# Fitting a minibinder to SorB, one side chain at a time

The starting design is a 94-residue minibinder built from helices and β-strands, and prediction gives it no reliable position on its target. That target is SorB, the cytochrome subunit of a sulfite dehydrogenase from Pseudomonadota. Every structure and outcome here is computed: a prediction model scores the interface, and nothing is measured at the bench.

Target sequence: MIHSLSRLGAFTAVTFALAAPAAFAQSNDEMLELGREVFLERAEPACGLCHTLADAETDGGIGPILDELQPSTDQVRLAVTLGVGPMQPYTDLSEEEIEALAFYVATVTGGTVSEEEEDAEAAE

Starting binder: SKEELKRLEREAKEVVLKAFKKKFPGLKPKIIVAADPNNIHVYVVWYDKKGEEQNIYFALSRKGRILYAWVNDDKLIKLLEDIIEAVIEVLKRQ

In silico complex, binder last:
């Protein structure tokens, strides 16, 4: 009876559903897209001119290799707002753009994402 | 834990200040330490007697591997090495 075959198929489908990754909030995907855009295009000068970052496919050699540095969101924000040696502060970026950039770089390099970034929708 | 990281930051700042004052006892640096589970970043900024800004920056892994280091003046390389060594000793006390 084909009905018995459907029940075996249902167990297989449940197994596939259990393999589905945990969904991240939609705002995280939007922050990743904005952060990548800031890194590649909006920042002046563009971050990739000086930094290697594998996800962005850049190979700049003046600054640290970001995949090796694995900066946290807080460390990226500090570097961008304070400046570091030959890296001038990015005073023309909005707070939102800096936040997205920090989230992007930390996320794609495996740096620590701050609890505040992970809970962006939650009230303080 | 967040409390352990803040303790690490305070301890690192203390040893950085101590090493700096050994070289420049009359100068007052701004020291910023940012630590997380993966690495520690240290910024030291001051103005010399001529009023010129001086900078040291470095990043270490939590095991003490140098990820990046920078000084604006080659005369500061010994100070940079001393500060890095002092911070590595703090990391060993984890």
């Amino acid at each position: 009876m084909i009905h018995s075959l459907s029940r075996l198929g249902a167990f297989t489908a449940v197994t596939f559903a259990l393999a589905a990754p945990a969904a991240f909030a939609q705002s995280n995907d939007e922050m990743l897209e904005l952060g990548r855009e800031v890194f590649l295009e909006r920042a002046e000068p563009a971050c990739g001119l000086c930094h290697t970052l594998a996800d962005a496919e850049t190979d700049g050699g003046i600054g640290p290799i970001l995949d090796e540095l694995q900066p946290s969101t807080d460390q990226v924000r500090l570097a961008v707002t304070l400046g570091v040696g030959p890296m001038q502060p990015y005073t023309d970026l909005s707070e939102e753009e800096i936040e997205a950039l920090a989230f992007y770089v930390a996320t794609v390099t495996g740096g620590t994402v701050s609890e505040e970034e992970e809970d962006a929708e939650a009230a303080e | 834990s967040k409390e352990e990281l803040k303790r690490l930051e305070r301890e690192a700042k203390e040893v950085v200040l101590k090493a700096f004052k050994k070289k420049f006892p009359g100068l007052k640096p701004k020291i910023i330490v940012a630590a997380d589970p993966n690495n520690i970043h240290v910024y030291v900024v001051w103005y010399d007697k001529k009023g010129e800004e001086q900078n040291i920056y470095f990043a270490l892994s939590r095991k003490g591997r140098i990820l990046y280091a920078w000084v604006n003046d080659d005369k500061l390389i010994k100070l940079l090495e001393d500060i890095i060594e002092a911070v590595i000793e703090v990391l060993k006390r984890q």

Each step makes one change to the current lead, the best design so far, and is judged against it. Target residues are always marked as SorB's, and all others belong to the binder.

## The first three strands and the first helix

Step 1 is Y43D, which trades a large aromatic ring on the second strand for a short acid. With the starting placement uncertain, the tyrosine has no assignable partners. The variant is predicted to bind more weakly and is dropped. Its placement is also uncertain, so contacts cannot explain the loss.

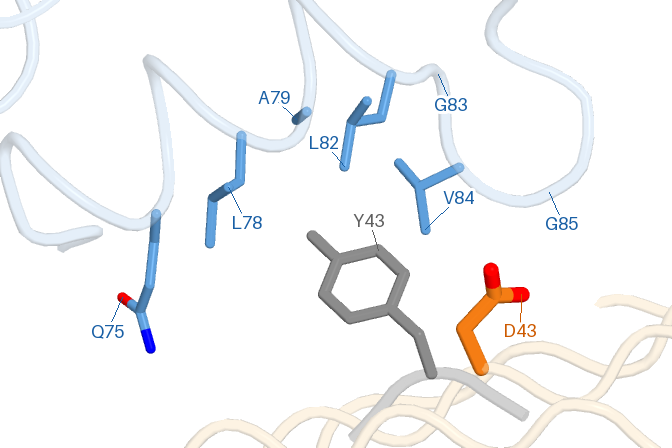
Y43D, with the old side chain in gray, the new one in orange, and SorB's Q75, L78, A79, L82, G83, V84 and G85 in blue. Only one of the repeated predictions is pictured each time, with dashes for its possible hydrogen bonds; the description keeps to bonds found in a majority of the models.

Step 2, Y57F, removes the hydroxyl from a third-strand tyrosine whose partners are likewise unknown. The result is inferior by the score, and the starting design remains the current lead. Again, there is no trustworthy complex from which to read a cause.

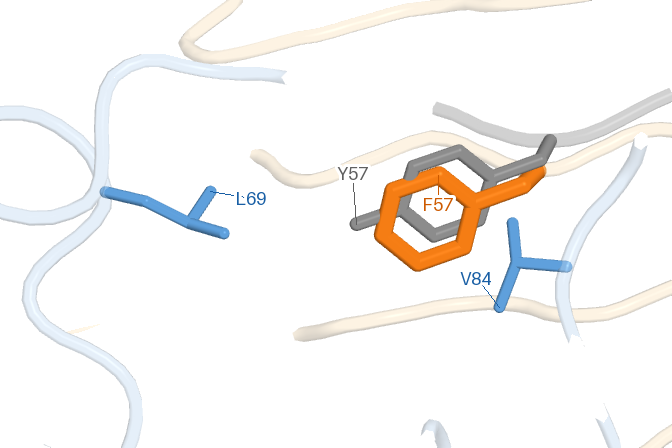
Y57F with SorB's L69 and V84.

In step 3, D36S replaces a first-strand aspartate, also without defined contacts, with a small neutral serine. This design is predicted to bind more tightly and becomes the current lead. It now has a credible placement, with S36 just brushing SorB's S72, Q75 and T112. Such light contact suggests that the benefit lies in removing the aspartate's charge or bulk.

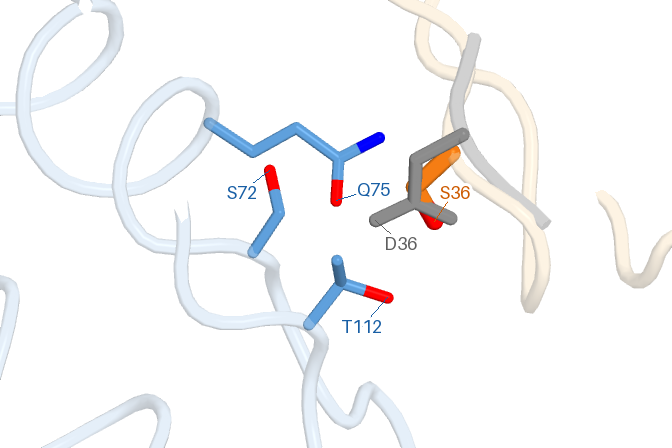
D36S beside SorB's S72, Q75 and T112.

Next door, A35 grazes SorB's Q75, and step 4 gives it a hydroxyl through A35S. The change is predicted to destabilize the complex and is set aside. Serine makes the same faint contact, so its polar group may be losing access to water without finding a partner in return.

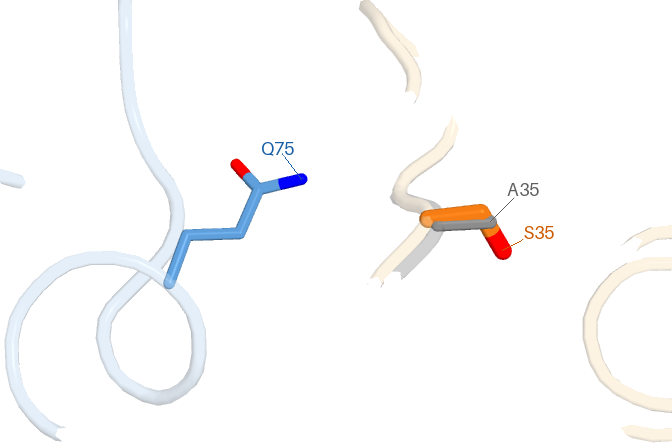
A35S with SorB's Q75.

Step 5, E14K, reverses a charge on the first helix, where the glutamate has no lasting contact with the target. Predicted binding is essentially unchanged, and E14 stays. The lysine finds no consistent partner either, as expected for a position outside the interface.

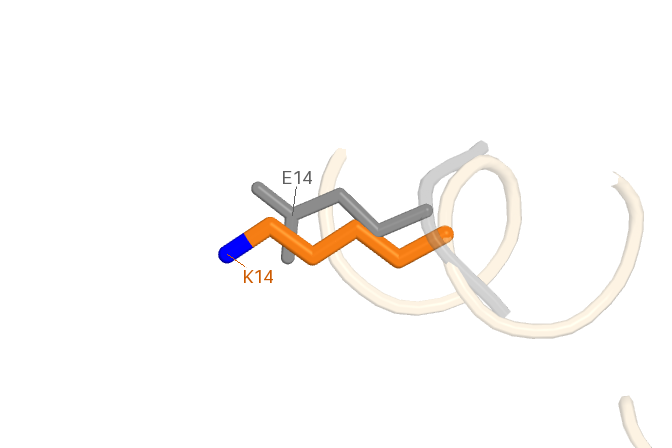
E14K, with no SorB residue near enough to be drawn.

Step 6 is I31R, at a first-strand isoleucine that also makes no regular contact with SorB. The variant is expected to be a much weaker binder and is discarded. The model can no longer place it reliably. Isoleucine suits β-strands and hydrophobic cores, so a long, charged arginine may disturb the fold that supports the binding face.

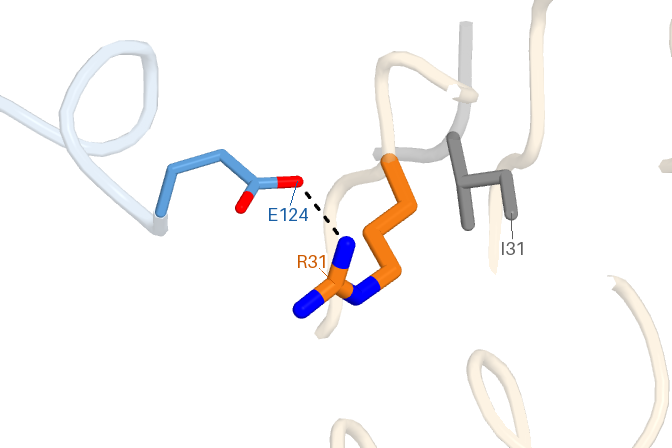
I31R with SorB's E124.

## The sheet opposite SorB's glycine-containing loops

Step 7 applies Y43D to the current lead, which carries S36. Here the tyrosine rests against SorB's L78, L82 and V84. The change is predicted to stabilize the complex greatly, and it is carried forward.

D43 forms a hydrogen bond to the backbone of SorB's G85. Elsewhere, N38 meets SorB's Q70 and Y57 meets SorB's G85, while I32 leaves SorB's L78. The shorter side chain plausibly lets the sheet settle against the loop, where a backbone NH can donate to the carboxylate. The same change hurt in step 1, so its value depends on context, perhaps on the placement that S36 allows.

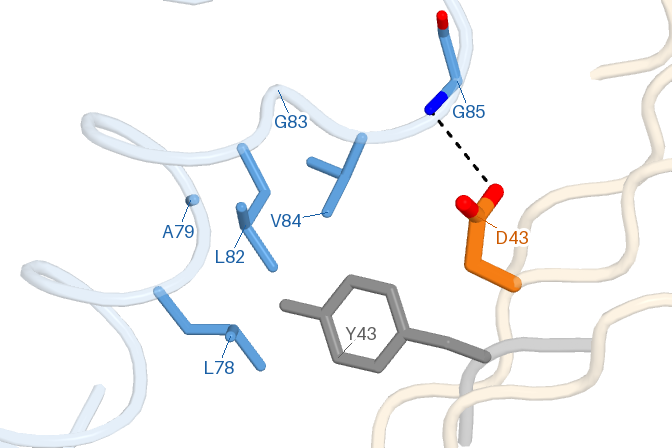
Y43D among SorB's L78, A79, L82, G83, V84 and G85.

On the fourth strand, Y68 hydrogen-bonds to the backbone of SorB's I62 and lies against SorB's G63 and P64. Step 8 shortens it with Y68V. The variant is predicted to bind far more weakly, so the tyrosine stays. Valine reaches only SorB's P64, and D43 loses its bond to SorB's G85 as well. The tyrosine appears to steady more of the interface than its own patch.

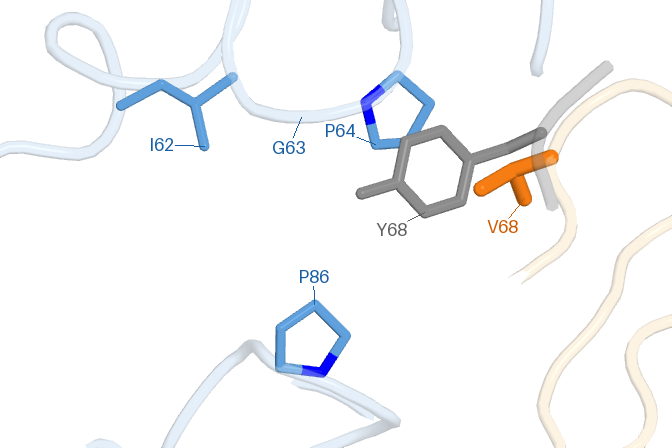
Y68V with SorB's I62, G63, P64 and P86.

Step 9 returns to Y57F, with the tyrosine now leaning on SorB's V84 and G85. By the score it is roughly a tie, and the current lead stands. Phenylalanine keeps both contacts, and N55 gains a hydrogen bond to the backbone of SorB's G85. The hydroxyl seems dispensable in this setting, although removing it carried a cost in step 2.

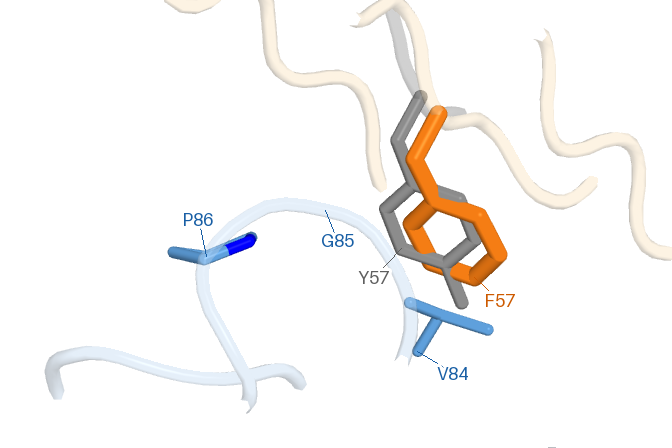
Y57F alongside SorB's V84, G85 and P86.

Step 10, Y68W, puts a larger ring in place of the tyrosine that engages SorB's I62, G63 and P64. This is expected to be a weaker binder and is not kept. Tryptophan covers SorB's G63 and P64 and extends to its P86, but the backbone bond to SorB's I62 is gone. Both replacements at this position lose that bond, suggesting that extra surface cannot substitute for a well-placed hydroxyl.

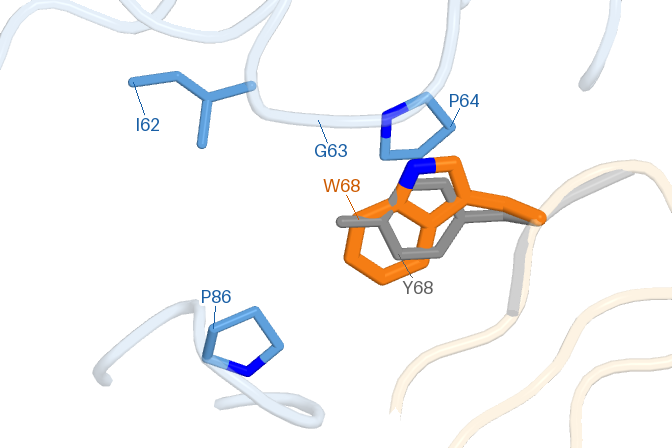
Y68W with SorB's I62, G63, P64 and P86.

## Around SorB's L69, Q70 and Q75

N39, on the second strand, hydrogen-bonds to SorB's Q75 and to the backbone of SorB's L69 and Q70. Step 11 changes it with N39V. The result is far inferior by the score, and N39 is retained. The variant has no dependable placement on the target. An asparagine amide can both donate and accept hydrogen bonds, while valine's side chain does neither, so the change probably removes an anchor.

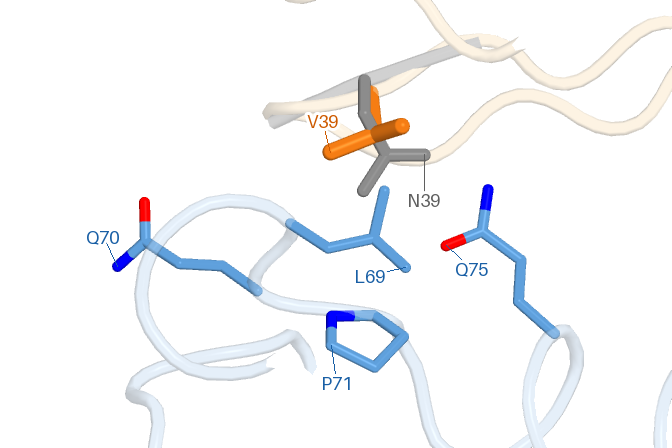
N39V, laid onto the earlier design's pose, with SorB's L69, Q70, P71 and Q75.

Step 12 is H41L, further along the same strand, where histidine touches SorB's L69 and Q75. The design is predicted to bind much more tightly and takes over as the current lead. Leucine sits against SorB's Q75, while I32 regains SorB's L78 and N39 closes in on SorB's L69. A nonpolar side chain may be easier to bury here than histidine's polar ring, and may let its neighbors fit more snugly.

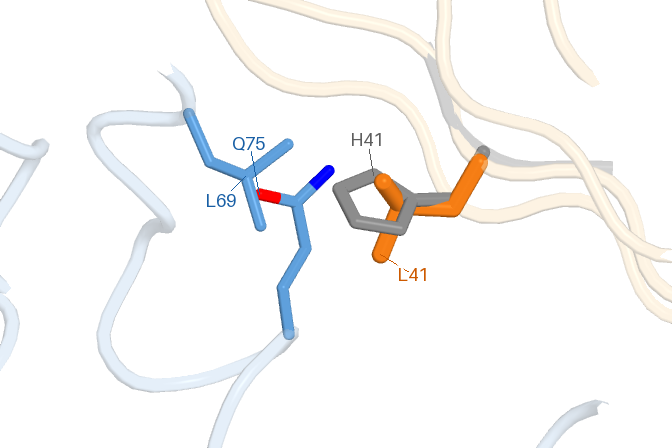
H41L beside SorB's L69 and Q75.

The loop residue N38 lies against SorB's Q70 and hydrogen-bonds to its backbone. Step 13 lengthens the side chain with N38R. Predicted binding holds about level, and the change is not adopted. Arginine still touches SorB's Q70 but bonds to the backbone of SorB's G110 instead, and N39 loses its close fit against SorB's L69. The gains and losses may simply cancel.

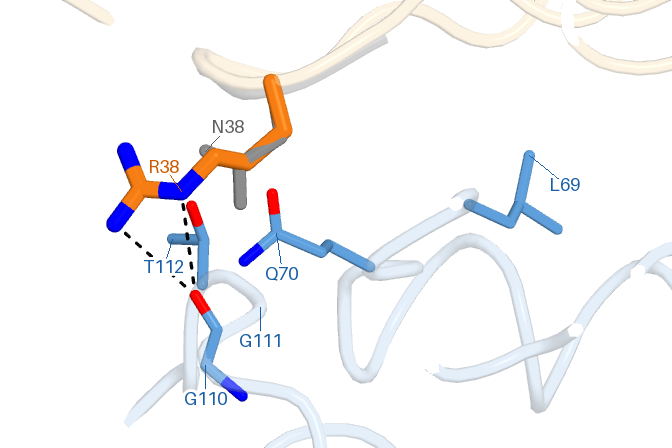
N38R with SorB's L69, Q70, G110, G111 and T112.

Step 14, N38S, shortens that same asparagine at SorB's Q70. The complex is predicted to be about as stable as before, so N38 remains. Serine keeps the contact, but both it and N39 now lack their bonds to the backbone of SorB's Q70. Meanwhile S36 gains a hydrogen bond to SorB's Q75, suggesting that this polar network can rearrange at little cost.

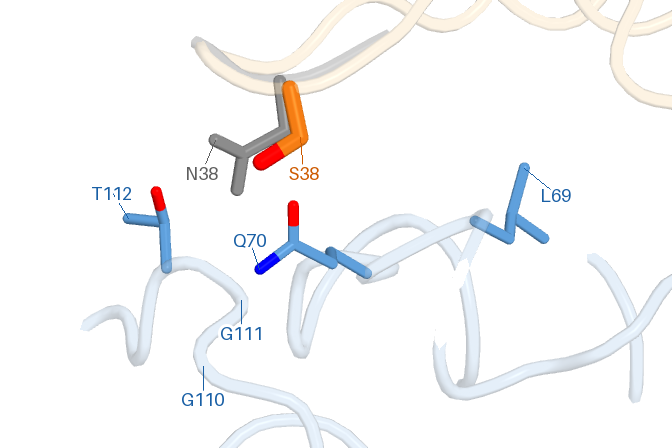
N38S with SorB's L69, Q70, G110, G111 and T112.

## The third and fourth strands and the loop at P37

Step 15 is Y57L, replacing the ring that rests on SorB's V84 and G85. The variant is expected to be a comparable binder, and the current lead is unchanged. Leucine keeps both partners, though L41 slips away from SorB's Q75. Together with step 9, this suggests that once the binder is seated, hydrophobic contact here is enough.

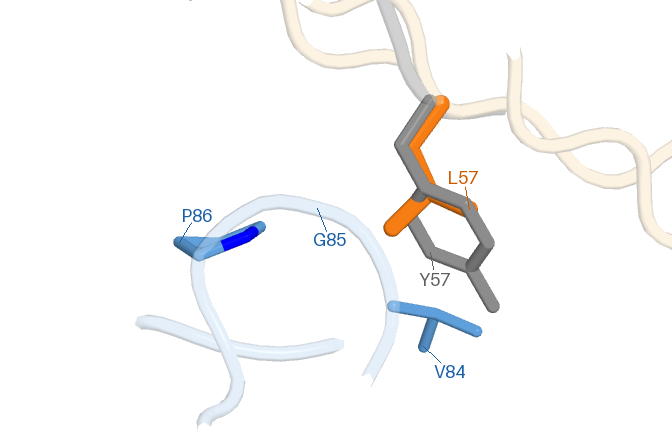
Y57L alongside SorB's V84, G85 and P86.

L67, on the fourth strand, presses against SorB's L69, and step 16 introduces a charge with L67R. The score hardly moves, and leucine stays. Arginine only skims SorB's E68 and L69, forming no salt bridge with the glutamate. L41 picks up contact with SorB's L69, which may compensate.

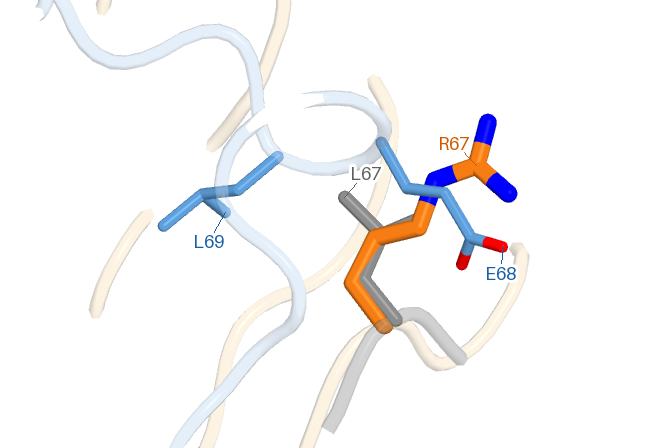
L67R with SorB's E68 and L69.

Step 17, W70F, shrinks the fourth-strand ring that covers SorB's G85 and P86. The variant is predicted to bind about as tightly and is not carried forward. Phenylalanine touches the same residues. Aromatic faces often sit well against glycine and proline, and the smaller ring appears sufficient.

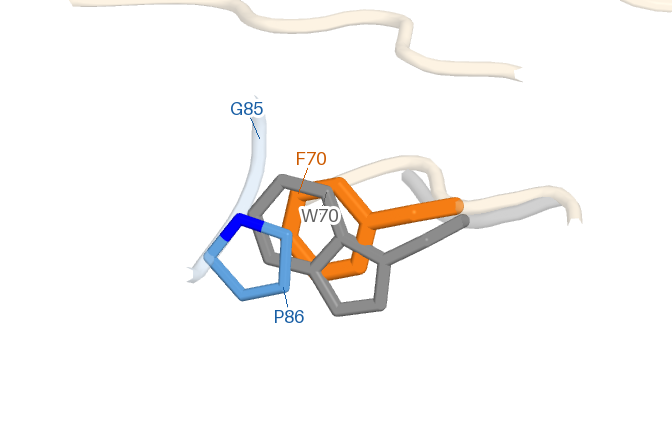
W70F beside SorB's G85 and P86.

Step 18 is P37R, at a loop proline that rests against SorB's T112. The change has no clear effect on predicted stability, and P37 stays. Arginine hydrogen-bonds to SorB's T112 and the backbone of SorB's G110. Those bonds may only repay the cost of replacing a rigid residue with a very flexible one.

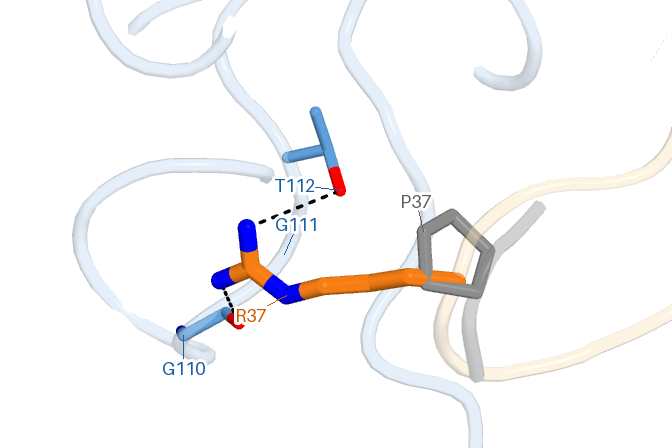
P37R with SorB's G110, G111 and T112.

## The whole interface

The best design overall comes from step 12 and carries D36S, H41L and Y43D. It is predicted to bind far more tightly than the start, and its interface is modelled with confidence. Alongside the contacts already described, the backbone of A34 hydrogen-bonds to SorB's Q75, D43 touches SorB's V84, and K2 forms a salt bridge with SorB's E115.

Final binder: SKEELKRLEREAKEVVLKAFKKKFPGLKPKIIVAASPNNILVDVVWYDKKGEEQNIYFALSRKGRILYAWVNDDKLIKLLEDIIEAVIEVLKRQ

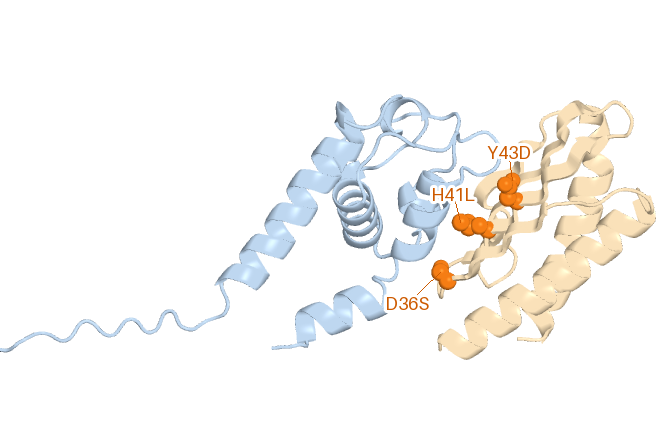
The final complex, with SorB in pale blue, the binder in pale orange and the side chains that differ from the start as orange spheres.

The predictions favor a binder that reaches the backbone of SorB's loops with well-placed polar groups. That means asparagine at 39 for SorB's L69 and Q70, aspartate at 43 for SorB's G85, and tyrosine at 68 for SorB's I62. Around SorB's Q75, they prefer serine to aspartate at 36, alanine to serine at 35, and leucine to histidine at 41. The advantage of D43 appears only with S36 in place.

Other positions allow more freedom. In the seated binder, tyrosine, phenylalanine and leucine serve similarly at 57, as do tryptophan and phenylalanine at 70. Positions 14, 37, 38 and 67 each accept a positive charge without a predicted gain, even when new hydrogen bonds form.

The changes to avoid, by these predictions, are those that remove the amide at 39 or the hydroxyl-bearing ring at 68. Position 31 also favors its hydrophobic isoleucine over arginine, even though it makes no lasting contact with SorB.